# A helical minibinder for a Leptospira histidine kinase-like ATPase domain

The target was a histidine kinase-like ATPase domain protein from Leptospira vanthielii, possibly represented here by just one domain. Its site was largely helical and mixed aromatic side chains with charged ones. The binder was a 64-residue miniprotein that faced this surface with its first and third helices.

Target sequence: MEPNTEKVVKIPNNLDSLSLVRQEVKTFLIDDFPLDAVGKVIFCIDEIVTNIIEHGFPNKTNSLIQVRMIKTSKDLKFIITDSGIPFDPTKKKSDTWKHLYESGSDGGFGLRSVKKIMTVEYKRLVAESLNELTLSYTRINR

Starting binder: DEEDVKKYARFILGLFLKYFDTIMAVTGNPEKVEKAMEKFAEDLAKAQSEDELDEAVDKLLKSD

Predicted starting complex, target first:
Amino acid sequence: MEPNTEKVVKIPNNLDSLSLVRQEVKTFLIDDFPLDAVGKVIFCIDEIVTNIIEHGFPNKTNSLIQVRMIKTSKDLKFIITDSGIPFDPTKKKSDTWKHLYESGSDGGFGLRSVKKIMTVEYKRLVAESLNELTLSYTRINR
Amino acid sequence: DEEDVKKYARFILGLFLKYFDTIMAVTGNPEKVEKAMEKFAEDLAKAQSEDELDEAVDKLLKSD
Repeated sequence: MEPNTEKVVKIPNNLDSLSLVRQEVKTFLIDDFPLDAVGKVIFCIDEIVTNIIEHGFPNKTNSLIQVRMIKTSKDLKFIITDSGIPFDPTKKKSDTWKHLYESGSDGGFGLRSVKKIMTVEYKRLVAESLNELTLSYTRINR
Repeated sequence: DEEDVKKYARFILGLFLKYFDTIMAVTGNPEKVEKAMEKFAEDLAKAQSEDELDEAVDKLLKSD
């Protein structure tokens, strides 16, 4: 059985917090994973956290986003929870490039890219009034 | 049509500038990032269908 290493970062729900999250994720991964994999994971975390901040808190000012990071020698998992309104970013189906171009919106681009890099699962924790996104890195590259 | 695929290719390249900015910030390797951008742009420019556009994206994101 391989031991887990875990770290939890809590950030306020504003875009100024993205640089902190990026640095914490980099520090958590950099010694154990190839730089290109670290870069791709950070891109995914940026897209997900930006999405939460832009869509999850239309009228709230004192909410937190928690990023729980878990690694073994081979596996990565990120559990991102927020107290925002219910919002499942995974419900949007992958669109064709034609549709994305014609809609004039890049709203599906980030998630489409995240899904090509990581496995994404959403839960609404109703009793706690929390959204939970779980991101798993599915590549076996060391 | 062929003009539409070229419009989509330029659109896709524009969207992925954010991705390359992130990779640059993390890796600090401009030569490697520039080569990856050039290869991606070449693959997008050669694409003749949406499937080939998506193959170029897959090659970039799932690269070994």

All structures and binding effects were computed, not measured, and may be mistaken. Each mutant was made from, and compared with, the best design up to that point, called the baseline.

## 1. F16M + K62Q

Under F16M + K62Q, the predicted interface became neither stronger nor weaker. Binder Met16 lay against target Phe109, as the phenylalanine had. Gln62 gave up contact with target Arg139 but hydrogen-bonded to the backbone of Lys116. Both positions appeared tolerant, and the baseline was retained.

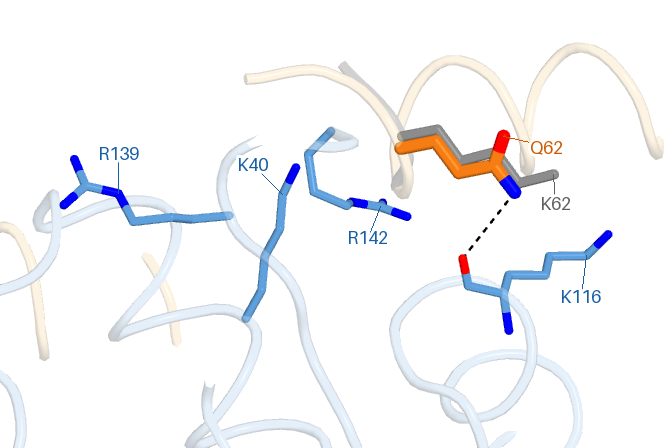
K62Q near target Lys116 and Arg139, with the old side chain gray, the new one orange and target residues blue. Dashes in these pictures mark polar contacts in a single prediction; some don't hold up in repeat predictions, and the text doesn't count them.

## 2. D54R

With D54R included, the binder was predicted to fall far short of the baseline. Its Asp54 had hydrogen-bonded to target Trp97 and formed salt bridges with Arg112 and Lys116. The mutant could not be placed reliably on the target, probably because a long, positive side chain suited this basic patch poorly. Aspartate stayed.

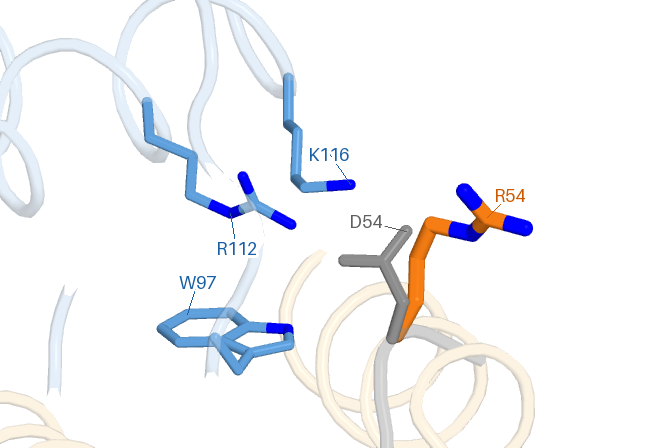
D54R laid onto the baseline pose, beside target Trp97, Arg112 and Lys116.

## 3. F11W + I23R

Modelling F11W + I23R suggested better binding. In helix 1, the larger ring of Trp11 kept the contacts with target Leu100 and Tyr101 and also reached Trp97. Arg23 lay along target Gly39 and Lys40, like the isoleucine before it, and added a salt bridge to Asp36. Broader aromatic contact, the new charge pair or both may have outweighed arginine's closeness to the positive Lys40. This mutant became the baseline.

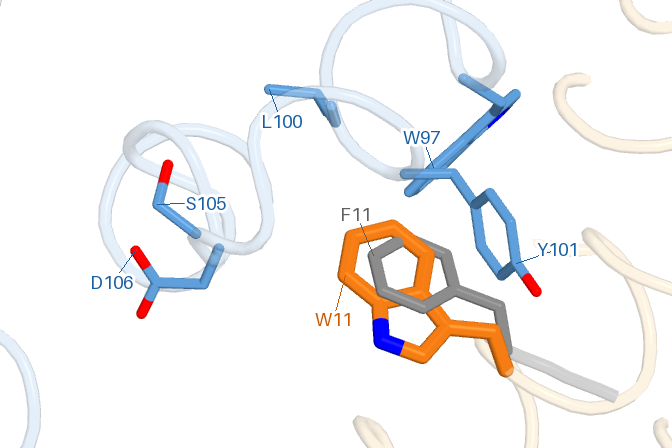
F11W beside target Trp97, Leu100 and Tyr101.

## 4. Y8I + I12L + T22I

When the binder carried Y8I + I12L + T22I, its predicted affinity rose. Ile8 and Leu12 kept their predecessors' partners around target Trp97. The clearest change came at binder position 22, where threonine had touched target Ile42 and Phe43 and isoleucine also reached Arg22 and Asp46. Added nonpolar surface there plausibly helped, although no substitution was tested alone. All three were carried forward.

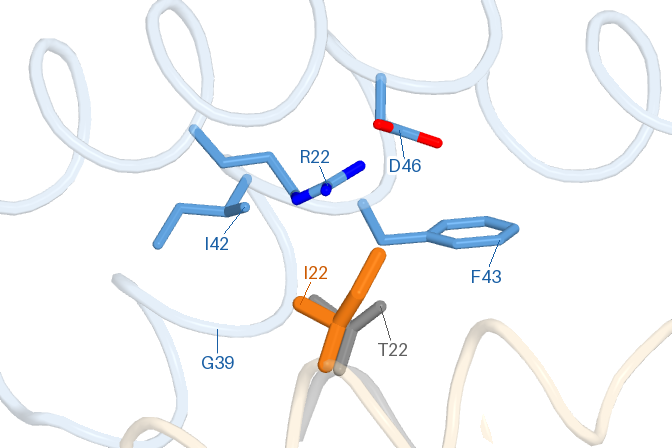
T22I among target Arg22, Ile42, Phe43 and Asp46.

## 5. R23A + V26M

Mutant R23A + V26M behaved in the model as a severely compromised binder. Alanine lost the salt bridge to target Asp36 and made no lasting contact. Binder Met26 reached target Lys26, Gly39 and Ile42 but left Leu35, while the binder's Ile22 lost touch with target Arg22 and Asp46. Shortening position 23 may have been costly, or methionine may have unsettled the neighboring packing. Neither was kept.

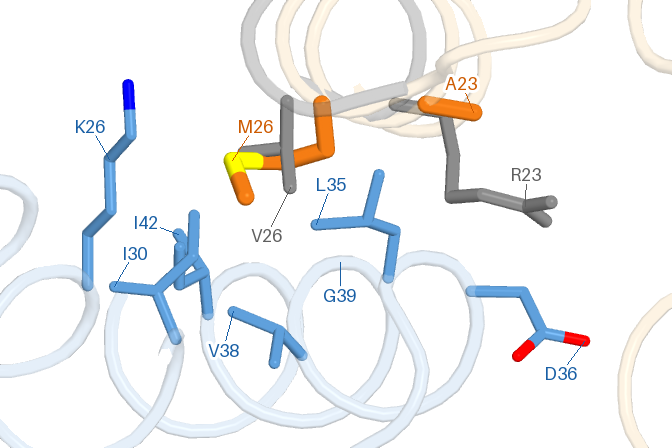
V26M and R23A near target Lys26, Asp36, Val38 and Ile42.

## 6. I22Q + L53T

Edited by I22Q + L53T, the binder was expected to bind far less strongly. Gln22 held none of isoleucine's contacts, and binder Lys18 lost its salt bridges to target Asp46 and Glu47. Thr53 settled against target Trp97, which leucine had only grazed. A polar amide facing target Ile42 and Phe43 seemed the likelier cause, though the pair was not separated. The baseline stood.

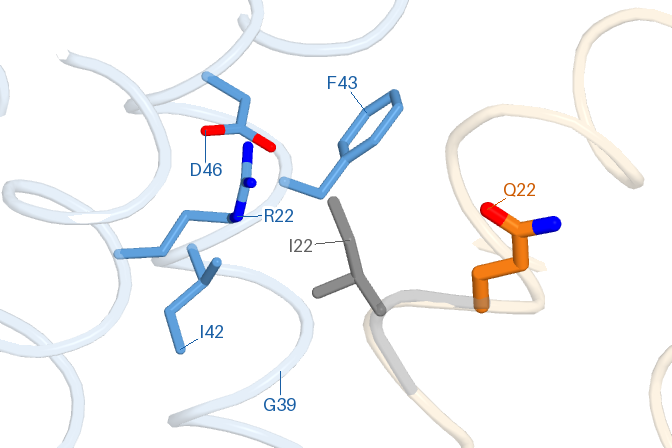
I22Q facing target Arg22, Ile42, Phe43 and Asp46.

## 7. L13F

Under L13F, the computed interface was about as strong as before. Neither leucine nor phenylalanine at this helix 1 position made sustained contact with the target, so the ring presumably had nothing to add. Leucine was retained.

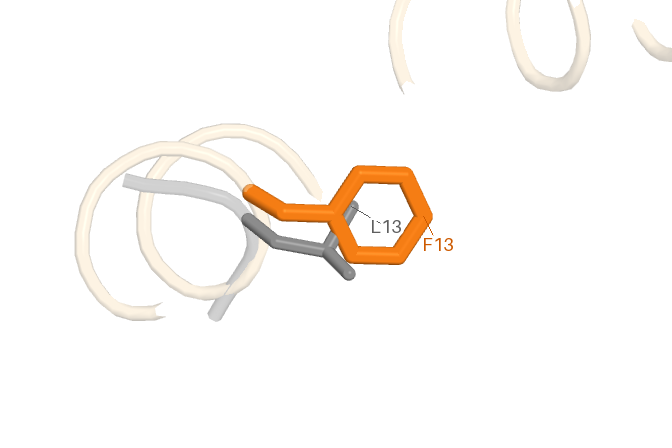
L13F, with no target residue near enough to be drawn.

## 8. K18M + E50D + D54L

With K18M + E50D + D54L included, the binder was predicted to underperform the baseline badly. No dependable pose emerged. Methionine could not reproduce Lys18's salt bridges to target Asp46 and Glu47, nor leucine those of Asp54 to Arg112 and Lys116. Binder Glu50 had hydrogen-bonded to the backbone of target Trp97 and Lys98, which a shorter aspartate might not reach. Any of these changes could have contributed, and all were discarded.

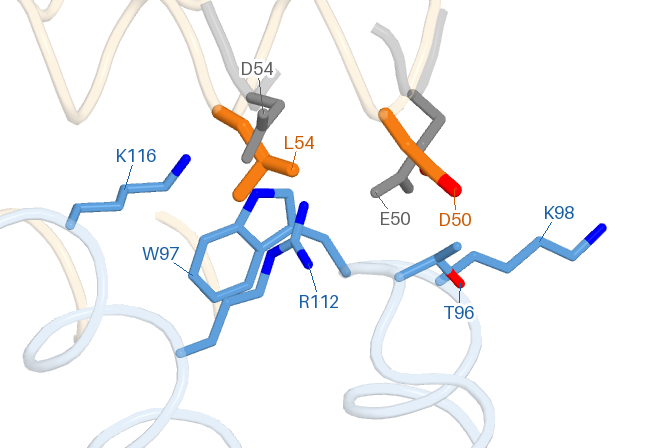
E50D and D54L laid onto the baseline pose, near target Trp97, Lys98, Arg112 and Lys116.

## 9. D54L + D58N + L61K

Modelling D54L + D58N + L61K pointed to much poorer binding. The mutant's position on the target was uncertain. In the baseline's helix 3, Asp54 and Asp58 both paired with target Lys116, while Leu61 rested on Ser113, Lys116 and Ile117. Removing both acids and adding a lysine probably spoiled the charge match with this basic region, although the individual effects were unresolved. The baseline was unchanged.

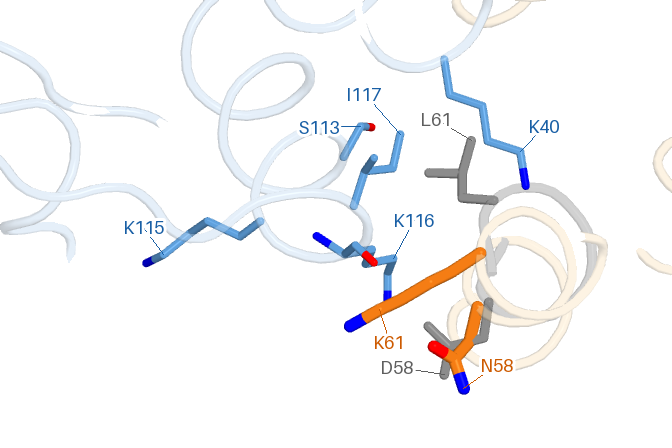
L61K and D58N laid onto the baseline pose, near target Lys40, Lys116 and Ile117.

## 10. K7Q + L12F

When the binder carried K7Q + L12F, its predicted affinity fell. Gln7 made fuller contact with target Tyr101 than lysine had, and Phe12 reached target Phe109 as well as Trp97. Binder Val57, however, lost contact with Trp97. The ring may have crowded the place where the two binder helices met that tryptophan, but the contacts alone did not settle this. Both substitutions were dropped.

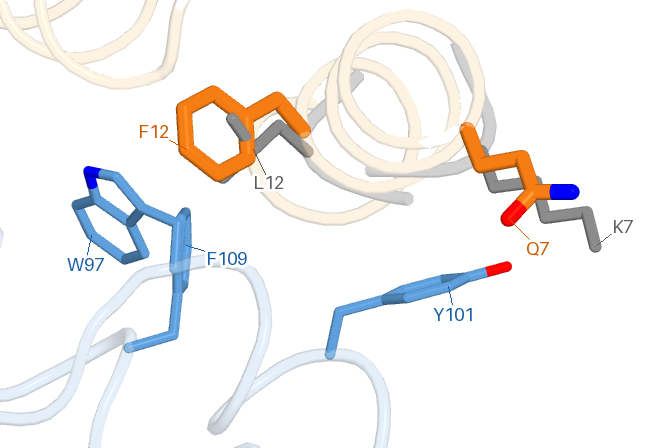
L12F and K7Q beside target Trp97, Tyr101 and Phe109.

## 11. K7Q + L15Y

Mutant K7Q + L15Y behaved in the model much like the baseline. Gln7 hydrogen-bonded to target Tyr101. Tyr15 kept leucine's contact with target Phe109, reached Phe43, and hydrogen-bonded to Glu47 and the Gly110 backbone. Meanwhile, binder Trp11 left target Leu100 and binder Phe16 left Phe109, so gains and losses may have cancelled. The mutant was not adopted, but it suggested that L12F had been the larger burden in the previous one.

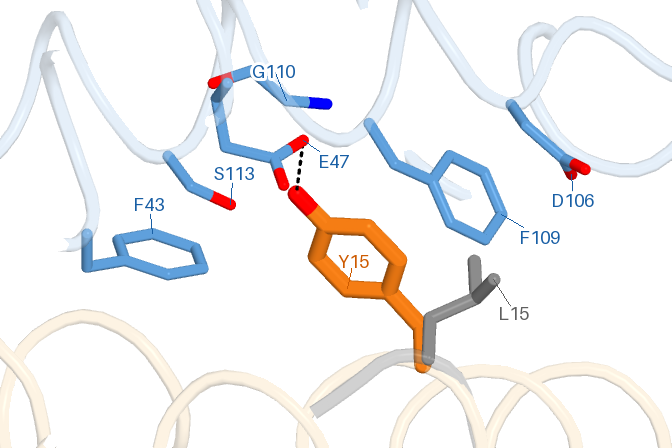
L15Y among target Phe43, Glu47, Phe109 and Gly110.

## 12. L12I + I22T + L60Y

Edited by L12I + I22T + L60Y, the binder was expected to bind less strongly. Ile12 still touched target Trp97, but Thr22 retained only Ile42 and Phe43, giving up target Arg22 and Asp46. Leu60 had brushed target Lys40, whereas Tyr60 found no regular partner. The result fitted a preference for isoleucine at binder position 22 without isolating it. The baseline was kept.

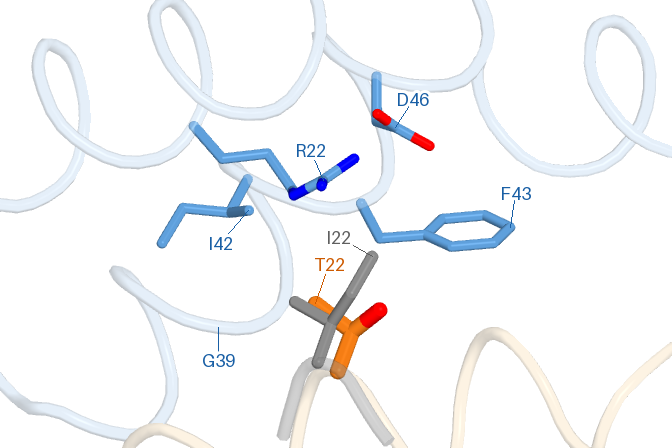
I22T facing target Arg22, Ile42, Phe43 and Asp46.

## 13. L15K

Under L15K, the predicted interface became stronger. Lysine preserved the contact with target Phe109 and added a salt bridge to Asp106, while binder Lys18 came to lie against target Asp46. Lysine's hydrocarbon stem could apparently stand in for leucine while its amine supplied a charge that both leucine and tyrosine lacked. This mutant became the baseline.

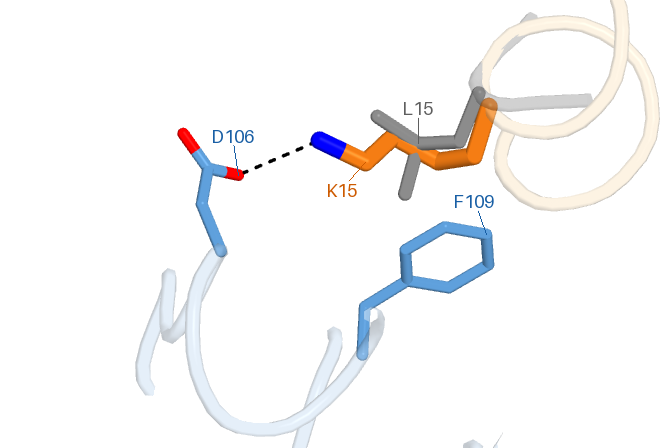
L15K beside target Asp106 and Phe109.

## 14. K62R

With K62R included, the binder was predicted to track the baseline closely. Near the end of helix 3, arginine lay against target Lys116 just as lysine had, with the same close approach of positive charges. The exchange evidently altered little, and lysine stayed.

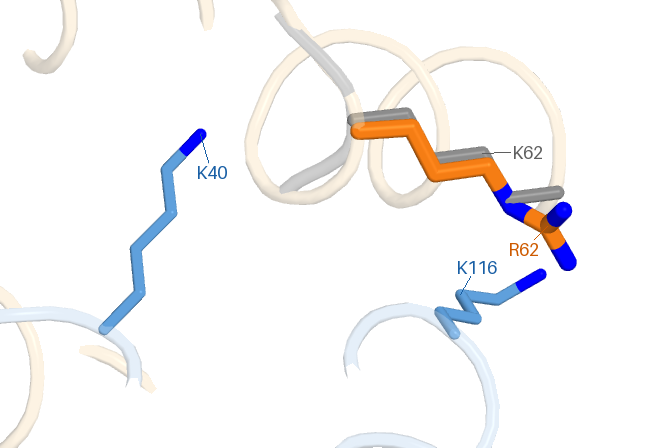
K62R near target Lys40 and Lys116.

## 15. D58T + K62R

Modelling D58T + K62R suggested essentially unchanged binding. Thr58 replaced the salt bridge to target Lys116 with a hydrogen bond, and Arg62 hydrogen-bonded to that residue's backbone. Because K62R alone had made little difference, the charge at binder position 58 appeared dispensable, at least in this pairing. The baseline remained.

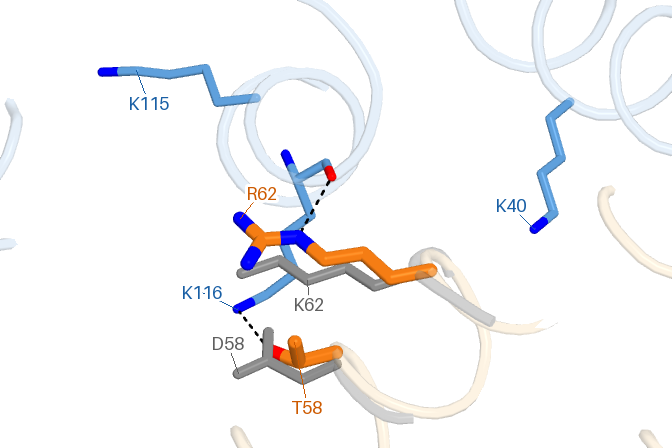
K62R and D58T near target Lys40, Lys115 and Lys116.

## 16. R23Y + T27N + D58Y

When the binder carried R23Y + T27N + D58Y, its predicted affinity fell steeply. Tyr23 lost the salt bridge and only skimmed target Asp36, and Tyr58 did the same at Lys116. In the loop after helix 1, Asn27 was as marginal against target Leu35 as threonine had been. Either ring may have fitted poorly where a charged side chain had lain snugly. None of the substitutions was retained.

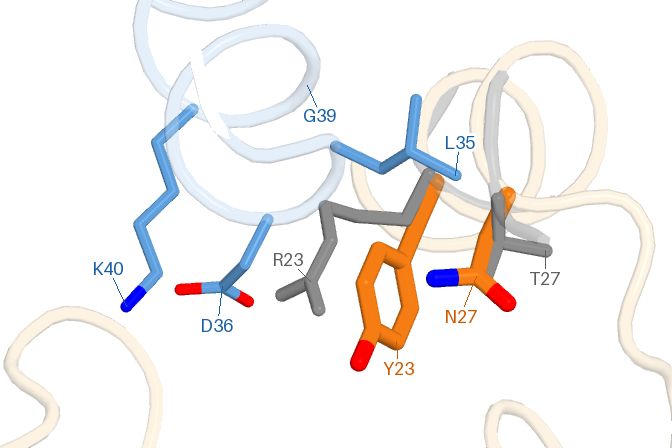
R23Y and T27N near target Leu35, Asp36, Gly39 and Lys40.

## The resulting design

The best design was mutant 13, which differed from the start by Y8I + F11W + I12L + L15K + T22I + I23R. It was predicted to bind far better than the starting binder, and its interface was modelled with confidence.

Final binder: DEEDVKKIARWLLGKFLKYFDIRMAVTGNPEKVEKAMEKFAEDLAKAQSEDELDEAVDKLLKSD

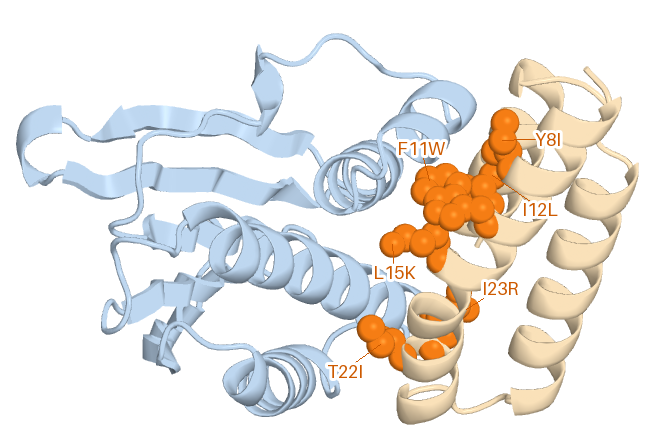
The final complex, with the target pale blue, the binder pale orange and the side chains that differ from the start as orange spheres.

## What this target wants from a binder

The predictions favored a nonpolar face on helix 1. Binder Ile8, Trp11 and Leu12 covered the target patch formed by Trp97, Leu100, Tyr101 and Phe109, while Phe16, Tyr19 and Ile22 gathered around target Phe43. Mutants with phenylalanine at binder position 12, or threonine or glutamine at 22, fared worse, though always alongside other substitutions.

Long basic side chains were favored where this helix met acids: binder Lys15 with target Asp106, Lys18 with Asp46 and Glu47, and Arg23 with Asp36. Only the gain from Lys15 was isolated. Mutants with alanine or tyrosine at position 23 did poorly.

On helix 3, the predictions favored aspartate at binder position 54, facing target Trp97, Arg112 and Lys116. Every mutant that replaced it fared far worse, including the one with arginine alone. Binder Glu50 and Leu61 seemed worth preserving on weaker evidence, and position 58 appeared to suit a small acidic or hydroxyl side chain. Positions 13 and 62 tolerated the changes tried. Overall, the models favored close nonpolar packing bordered by complementary charges, and disfavored a positive charge at position 54 or added bulk that displaced existing contacts.